The nanobody covered a patch of the target, an RloB domain-containing protein from Gammaproteobacteria, where helical isoleucines and a proline lay beside a loop bearing a glycine and a glutamate. All structures and binding effects described here came from calculation rather than experiment.

Target sequence: MTKRKPPKAKLTALIVGEGSHDKAFLNHMKSIYDGRETGQKVTVDSADGGSPSDIIKSTIRKRHHADFDRRYILMDSDVGISHKDRKRAKSAGIELIISTPVCLEGMLLEIIGEAAFGTNQACKDALHPLLSGRPTMAKSYTEKFTKPILDGSAKSQIITLRNAIGNMKAK

Starting nanobody, numbered sequentially along its chain: QVQLVESGGGLVQPGRSLRLSCAASGYPISSFPTAWYRQAPGKQRELVASISILGRIKYADSVKGRFTISRDNGKNTVYLQMNSLKPEDTAVYYCNVGVGAYWGQGTQVTVSS

Here is the predicted structure of the unmutated complex.
């Protein structure tokens, strides 16, 4: 039987969300920006909780089991990240993306033109009813976080993420 | 795909009123923040009024008390009621949806004696 040629190696990118809500939103963005034409394979995962330092450490370990050309972490806060851990992330080739203001949900509120609230829980209470389903499901973000909304966002975190997922660094 | 069509502009005397409409198609406008911007010749485009998904309304200081933004979700339309018009309100008015994502073609408002 004819043997298939091995496919050309694609660039690989890992994007780790702090939790399941981060992962769901990242998977939603992946459904918009990732595709055959990007020349890369994007893997989205979540951390098992812990401090920001724990998330960095766990992401480094994931890298030991899978070779990735690019690595990102989306987390709610850089408070409590020591200079040492920032250096470890940089040395491991990991870019940290901090959800501002407050948390993921605060950032998402601002992306759709709402004001963020002062606490993580208040941001969640405001954002959750605007989703079309559970915040742990990527499809729940489809109605509010459309490609035109995300393309037009001036949030640096969204610019970084859409460029990373779409392999559009020069563009 | 969202398409926006503005209407309701024209030439009016100072102190008169106009109501601008922005009819949207493609998606429900209730799913997006909406706004009116204006651009006078030689000036940068400026925000006039906005309404968020949750109904939070903002106005430029120069139009507070005179202009009212509203929307009718059943007609998928955003309005700008412009009262007590002044010559300085002369501009092309643009409908915007999605925090800069979608723009209409604009409608001219001219306030002149």
């Amino acid at each position: 039987m004819t043997k298939r040629k091995p496919p050309k190696a694609k660039l690989t990118a890992l994007i780790v969300g702090e939790g399941s809500h981060d992962k769901a939103f990242l998977n939603h963005m992946k459904s918009i920006y990732d595709g055959r034409e990007t020349g890369q394979k994007v893997t989205v995962d979540s951390a098992d909780g812990g401090s920001p330092s724990d998330i960095i450490k766990s992401t480094i370990r994931k890298r030991h089991h899978a070779d990735f050309d690019r690595r990102y972490i989306l987390m709610d806060s850089d408070v409590g990240i020591s200079h040492k851990d920032r250096k470890r992330a940089k040395s491991a080739g990991i870019e940290l993306i901090i959800s501002t203001p407050v948390c993921l949900e605060g950032m998402l509120l601002e992306i759709i033109g709402e004001a963020a609230f002062g606490t993580n829980q208040a941001c969640k209470d405001a954002l959750h009813p605007l989703l079309s389903g559970r915040p742990t499901m990527a499809k729940s973000y489809t109605e509010k976080f459309t490609k035109p909304i995300l393309d037009g966002s001036a949030k640096s975190q969204i610019i970084t993420l859409r460029n990373a997922i779409g392999n559009m660094k020069a563009k | 795909q969202v398409q926006l069509v503005e209407s309701g502009g024209g030439l009016v005397q100072p102190g008169r009123s106009l109501r601008l409409s922005c009819a949207a198609s493609g998606y429900p406008i209730s799913s997006f923040p909406t706004a009116w911007y204006r651009q006078a010749p030689g000036k940068q485009r400026e925000l006039v009024a906005s309404i968020s998904i949750l109904g939070r309304i903002k106005y430029a200081d120069s139009v507070k008390g005179r202009f009212t933004i509203s929307r009718d979700n059943g007609k998928n339309t955003v309005y700008l009621q412009m009262n007590s018009l002044k010559p300085e309100d002369t501009a092309v008015y643009y409908c915007n949806v999605g925090v800069g994502a979608y723009w209409g073609q604009g409608t001219q408002v001219t306030v002149s004696s």

Residues cited from 110 upward belong to the target, and lower numbers to the nanobody. Initially, CDR1 touched Ile112, Gly113 and Ile149, CDR2 met Ile112, Glu114 and Lys144, and CDR3 lay against Ile112, Pro148 and Ile149. Each mutant was made from, and compared with, the best design so far, called the baseline.

## Mutant 1: L54V

Leu54 in CDR2 rested against target Glu114 and hydrogen-bonded to it through the backbone. Shortening it to valine was predicted to be beneficial, and L54V was kept.

The nanobody shifted, bringing Val54 against Leu130. Tyr27 and Phe32 reached Pro148, Ala101 traded Pro148 for Gly152, and the backbone bonds from positions 53 and 54 to Glu114 were lost. The smaller hydrophobic side chain may have let the loop settle more comfortably, although so broad a rearrangement obscured the cause.

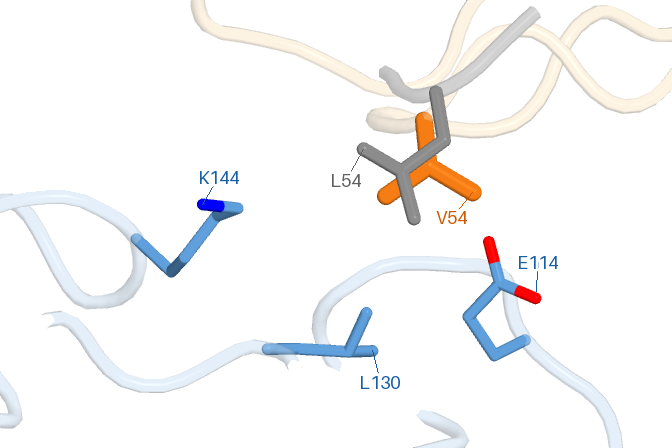
L54V near Glu114, Leu130 and Lys144, with the old binder laid onto the new pose (old side chain gray, new one orange, target residues blue). In every panel, a dashed line is a polar contact in that particular model; only those that persist from model to model count as bonds in the text.

## Mutant 2: P33A and V99P

Pro33 in CDR1 contacted target Ile112 and Gly113, while Val99 in CDR3 only grazed Glu110 through Gly113. The change to alanine and proline, respectively, was predicted to be beneficial, and both entered the baseline.

Ala33 retained only Gly113, and Pro99 settled against Ile112. The pose moved again: Ile53 touched Glu114 and recovered its backbone bond, Ala101 returned from Gly152 to Pro148, and Tyr27 and Phe32 left Pro148. Proline may have stiffened CDR3 against a hydrophobic partner, but neither mutation could be credited alone.

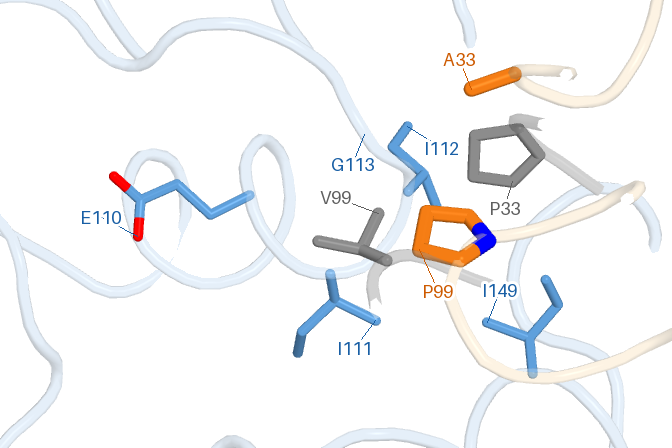
P33A and V99P with target Glu110, Ile111, Ile112, Gly113 and Ile149.

## Mutant 3: S52Y

Ser52 in CDR2 formed a hydrogen bond with target Glu114. Tyrosine here was predicted to be strongly deleterious and was rejected.

The complex could no longer be modelled reliably. Both residues carry a hydroxyl, but tyrosine holds it much farther from the backbone, so the ring probably crowded a site that suited serine's short reach.

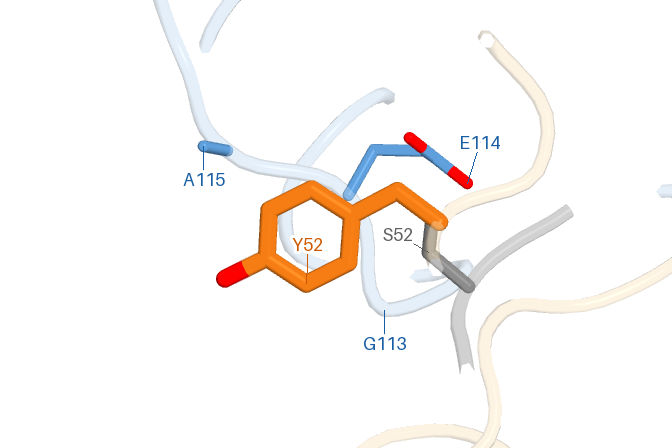
S52Y beside target Gly113, Glu114 and Ala115.

## Mutant 4: G100Y

Gly100 in CDR3 lay at the fringe of the interface, brushing target Gly152. The prediction for tyrosine was markedly deleterious, so glycine stayed.

Tyr100 found no lasting partner, while Ala101 lost Pro148 and Tyr102 lost a hydrogen bond to Thr146. Glycine permits backbone angles that other residues disfavor, and it may have allowed the turn that positioned these neighbors.

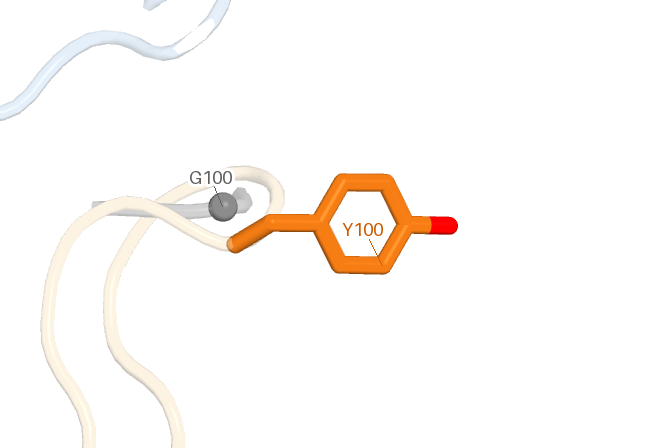
G100Y, with the old binder laid onto the new pose and no target residue near enough to draw.

## Mutant 5: A33Q

Ala33 in CDR1 touched target Gly113. Extending it to glutamine was predicted to be beneficial, and A33Q was carried forward.

Gln33 touched the same glycine without a new hydrogen bond, and Ile53 lost its packing against Glu114. A flexible polar side chain might suit the exposed backbone around a glycine, but the contacts did not explain the gain.

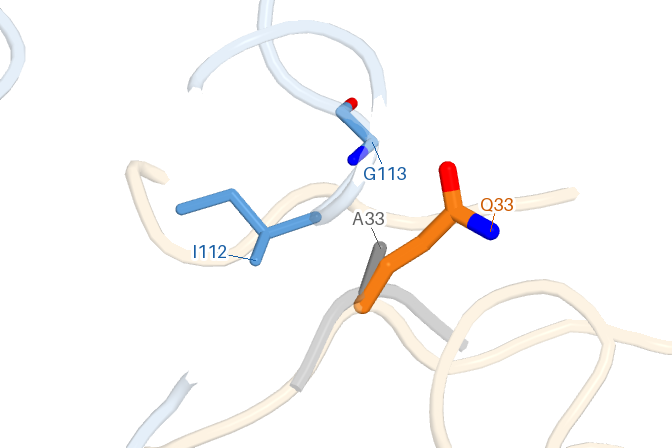
A33Q next to target Ile112 and Gly113.

## Mutant 6: A101D

Ala101 in CDR3 sat against target Pro148 and Ile149. Aspartate in its place was predicted to be highly deleterious and was not retained.

No dependable binding mode emerged. A carboxylate pressed against these nonpolar residues would give up water without gaining a compensating partner, a cost that alanine's methyl group avoids.

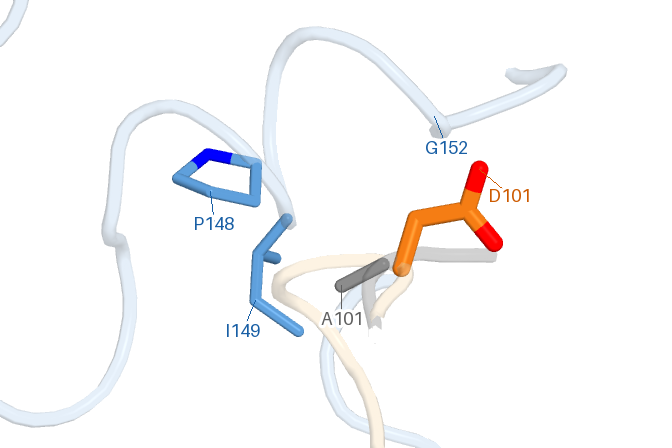
A101D laid onto the earlier design's pose, near target Pro148, Ile149 and Gly152.

## Mutant 7: F32W and Y102E

Phe32 in CDR1 contacted target Thr146 and Ile149, and Tyr102 in CDR3 hydrogen-bonded to Thr146 while covering Pro148. Together, tryptophan at 32 and glutamate at 102 were predicted to be severely deleterious, and both were discarded.

The nanobody's placement became uncertain. Tryptophan may have been too large for the space phenylalanine filled, while glutamate replaced a ring against proline with a charge. Either could have been responsible.

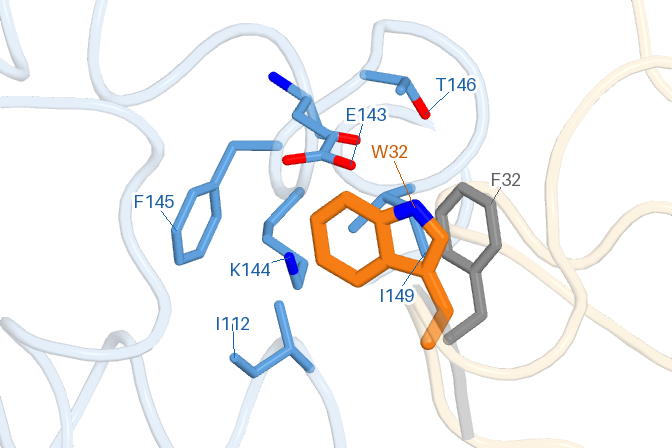
F32W laid onto the earlier design's pose, with target Ile112, Glu143, Lys144, Phe145, Thr146 and Ile149.

## Mutant 8: Q33I and P99E

Gln33 in CDR1 lay against target Gly113, and Pro99 in CDR3 against Ile112. Substituting isoleucine and glutamate, respectively, was predicted to be deleterious by a wide margin, leaving the baseline unchanged.

Ile33 still touched Gly113 and Ile53 regained contact with Glu114, but Glu99 met Gly113 instead of Ile112. Losing proline's rigidity and hydrophobic contact, while adding negative charge near an acidic stretch, was a plausible cause. Isoleucine's share could not be separated.

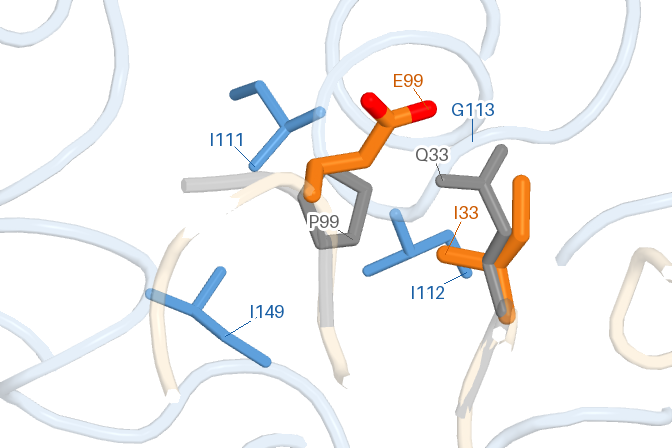
Q33I and P99E with target Ile111, Ile112, Gly113 and Ile149.

## Mutant 9: Q33A and V54L

Gln33 in CDR1 touched target Gly113, and Val54 in CDR2 by now touched Glu114 and bonded to it through the backbone. Returning them to alanine and leucine was predicted to be deleterious, so neither reversion was adopted.

The original contacts survived and others appeared: Leu54 and Arg56 reached Phe117, Arg56 hydrogen-bonded to the Ala115 backbone, and Pro99 touched Gly113. These additions did not account for the decline, which nevertheless agreed with the earlier preferences for glutamine and valine.

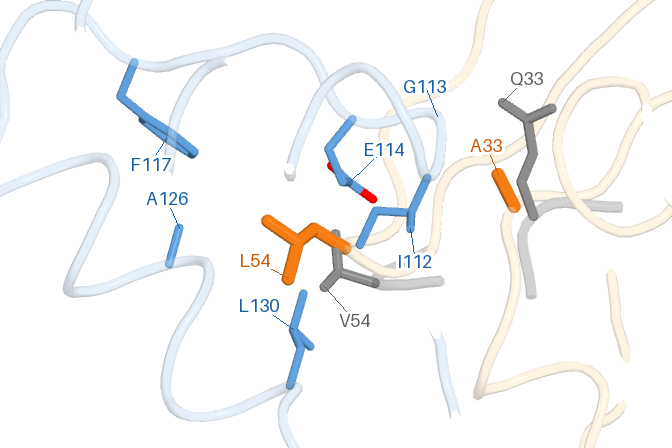
Q33A and V54L with target Ile112, Gly113, Glu114, Phe117, Ala126 and Leu130.

## Mutant 10: Y27R

Tyr27 in CDR1 had no persistent contact with the target. Arginine at this position was predicted to be strongly deleterious and was set aside.

The model gave no trustworthy arrangement of the two proteins, and no lost contact at position 27 could explain this. The charge may have disturbed CDR1 or been unwelcome near target Lys144, although acidic Glu143 also lay in that area.

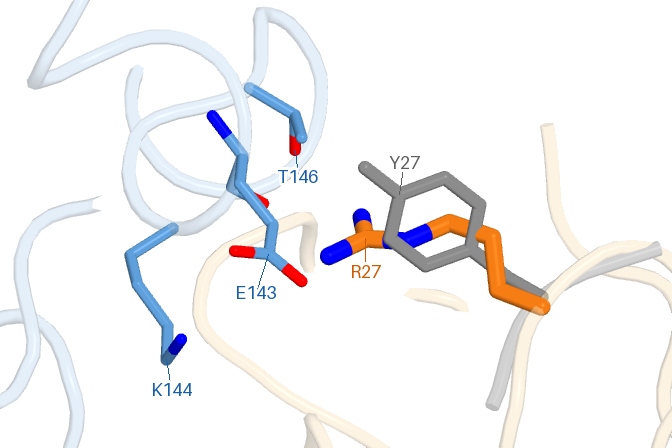
Y27R laid onto the earlier design's pose, with target Glu143, Lys144 and Thr146.

## Mutant 11: I53Y

Ile53 in CDR2 contacted target Ile112 and Lys144, and its backbone hydrogen-bonded to Glu114. A strongly deleterious effect was predicted for tyrosine, and isoleucine remained.

The mutant could not be docked with any certainty. Isoleucine appeared to fit between Ile112 and the aliphatic part of Lys144, where a long, flat ring may have pushed CDR2 away from Glu114.

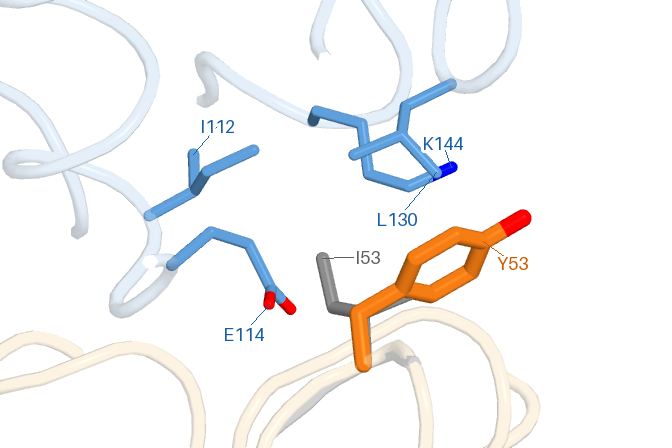
I53Y laid onto the earlier design's pose, among target Ile112, Glu114, Leu130 and Lys144.

## Mutant 12: I29S and S31N

Within CDR1, Ile29 had no regular target partner, whereas Ser31 hydrogen-bonded to target Glu143. Serine at 29 with asparagine at 31 was predicted to be deleterious, and the pair was dropped.

Ser29 also stayed off the target, while Asn31 switched to Lys144, touching it and forming a hydrogen bond. That exchange may have been unfavorable, or removing isoleucine may have weakened the loop's internal hydrophobic support.

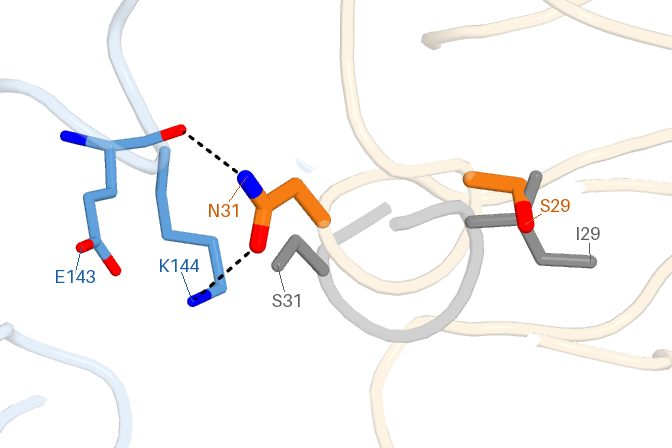
I29S and S31N with target Glu143 and Lys144.

## Mutant 13: Y27K and S31R

These CDR1 mutations replaced Tyr27, which lacked a stable target contact, and Ser31, which bonded to target Glu143. The combination was predicted to be deleterious and did not displace the baseline.

Arg31 formed a salt bridge with Glu143 and Ile53 touched Glu114, while Lys27 engaged nothing consistently. Exposed salt bridges often yield little because water competes for both charges. Lys27 may also have shared arginine's drawback at that position, though it was not tested alone.

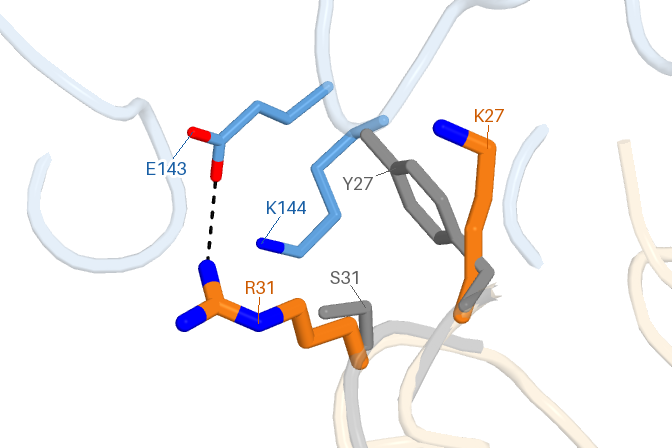
Y27K and S31R with target Glu143 and Lys144.

## Mutant 14: Y27M

Tyr27 in CDR1 still had no consistent partner on the target. Methionine was predicted to be beneficial, and Y27M joined the baseline.

Met27 did not engage the target either, but Ser31 now nestled against Glu143 and Ile53 against Glu114. The effect was probably indirect: a flexible, uncharged side chain may have supported CDR1 better than tyrosine or the positively charged alternatives.

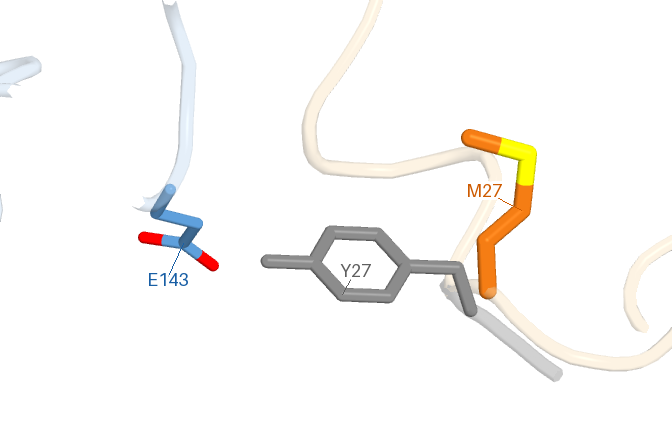
Y27M with target Glu143.

## Mutant 15: V54N and P99Y

Val54 in CDR2 lay against target Glu114 and bonded to it through the backbone, while Pro99 in CDR3 contacted Ile112. Introducing asparagine and tyrosine, respectively, was predicted to be highly deleterious, and neither was kept.

No credible complex was obtained. Asparagine made a hydrophobic position polar, and tyrosine exchanged a compact backbone constraint for a bulky side chain. Either or both may have unsettled the interface.

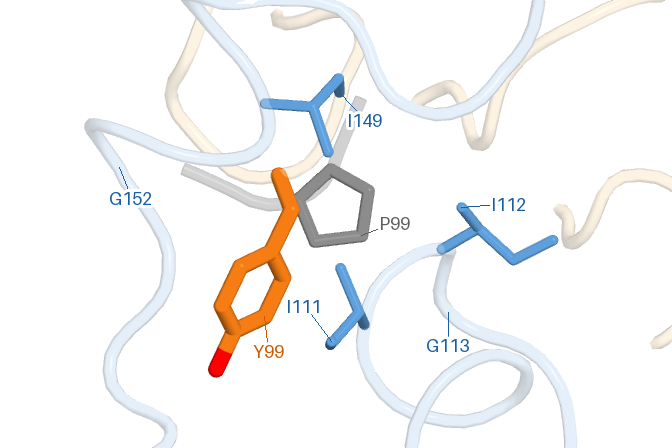
P99Y with target Ile111, Ile112, Gly113, Ile149 and Gly152.

## Mutant 16: G98L

Gly98 in CDR3 made only glancing contact with target Ile149. For leucine, the predicted effect was severely deleterious, so glycine was retained.

The binding geometry became unreliable. Although leucine would chemically suit an isoleucine partner, there was probably too little room for it, or the loop needed glycine's conformational freedom.

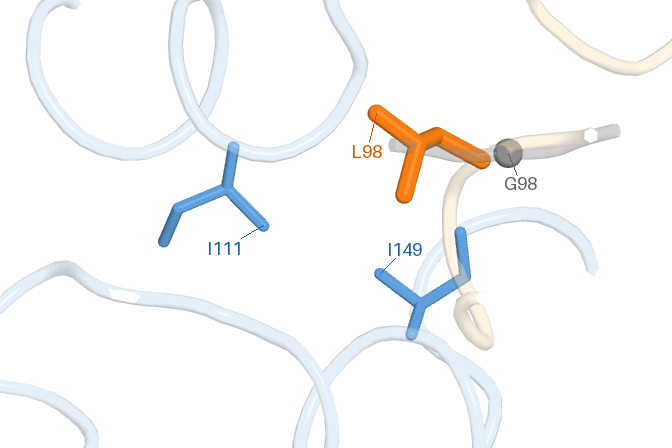
G98L laid onto the earlier design's pose, near target Ile111 and Ile149.

## The resulting design

Mutant 14 was the best overall, differing from the start by Y27M, P33Q, L54V and V99P. It was predicted to be a large improvement, with a confidently modelled interface.

Final sequence: QVQLVESGGGLVQPGRSLRLSCAASGMPISSFQTAWYRQAPGKQRELVASISIVGRIKYADSVKGRFTISRDNGKNTVYLQMNSLKPEDTAVYYCNVGPGAYWGQGTQVTVSS

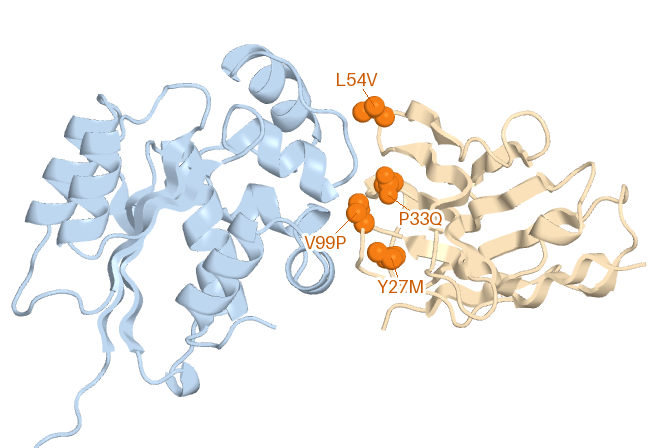
The final complex, with the target pale blue, the binder pale orange and side chains that differ from the start as orange spheres.

## What the predictions favored

The predictions favored compact nonpolar side chains over the target's hydrophobic residues: Ile53 and Pro99 against Ile112, and Ala101 against Pro148 and Ile149. Phe32 covered Lys144, Thr146 and Ile149, while Tyr102 covered Pro148 and bonded to Thr146, although these two aromatic residues were only mutated together.

Target Glu114 was held by the short hydroxyl of Ser52 and the backbones of Ile53 and Val54, with Ser31 supplying another hydroxyl to Glu143. Glutamine was preferred at position 33 beside Gly113, uncharged methionine at 27, and glycine at 98 and 100.

The predictions argued against added bulk at 52, 53, 98 and 100, and against charge at 27 or 101. Every mutant that introduced a charged residue fared worse, including one that formed a salt bridge, and extra contacts alone were no assurance of better predicted binding.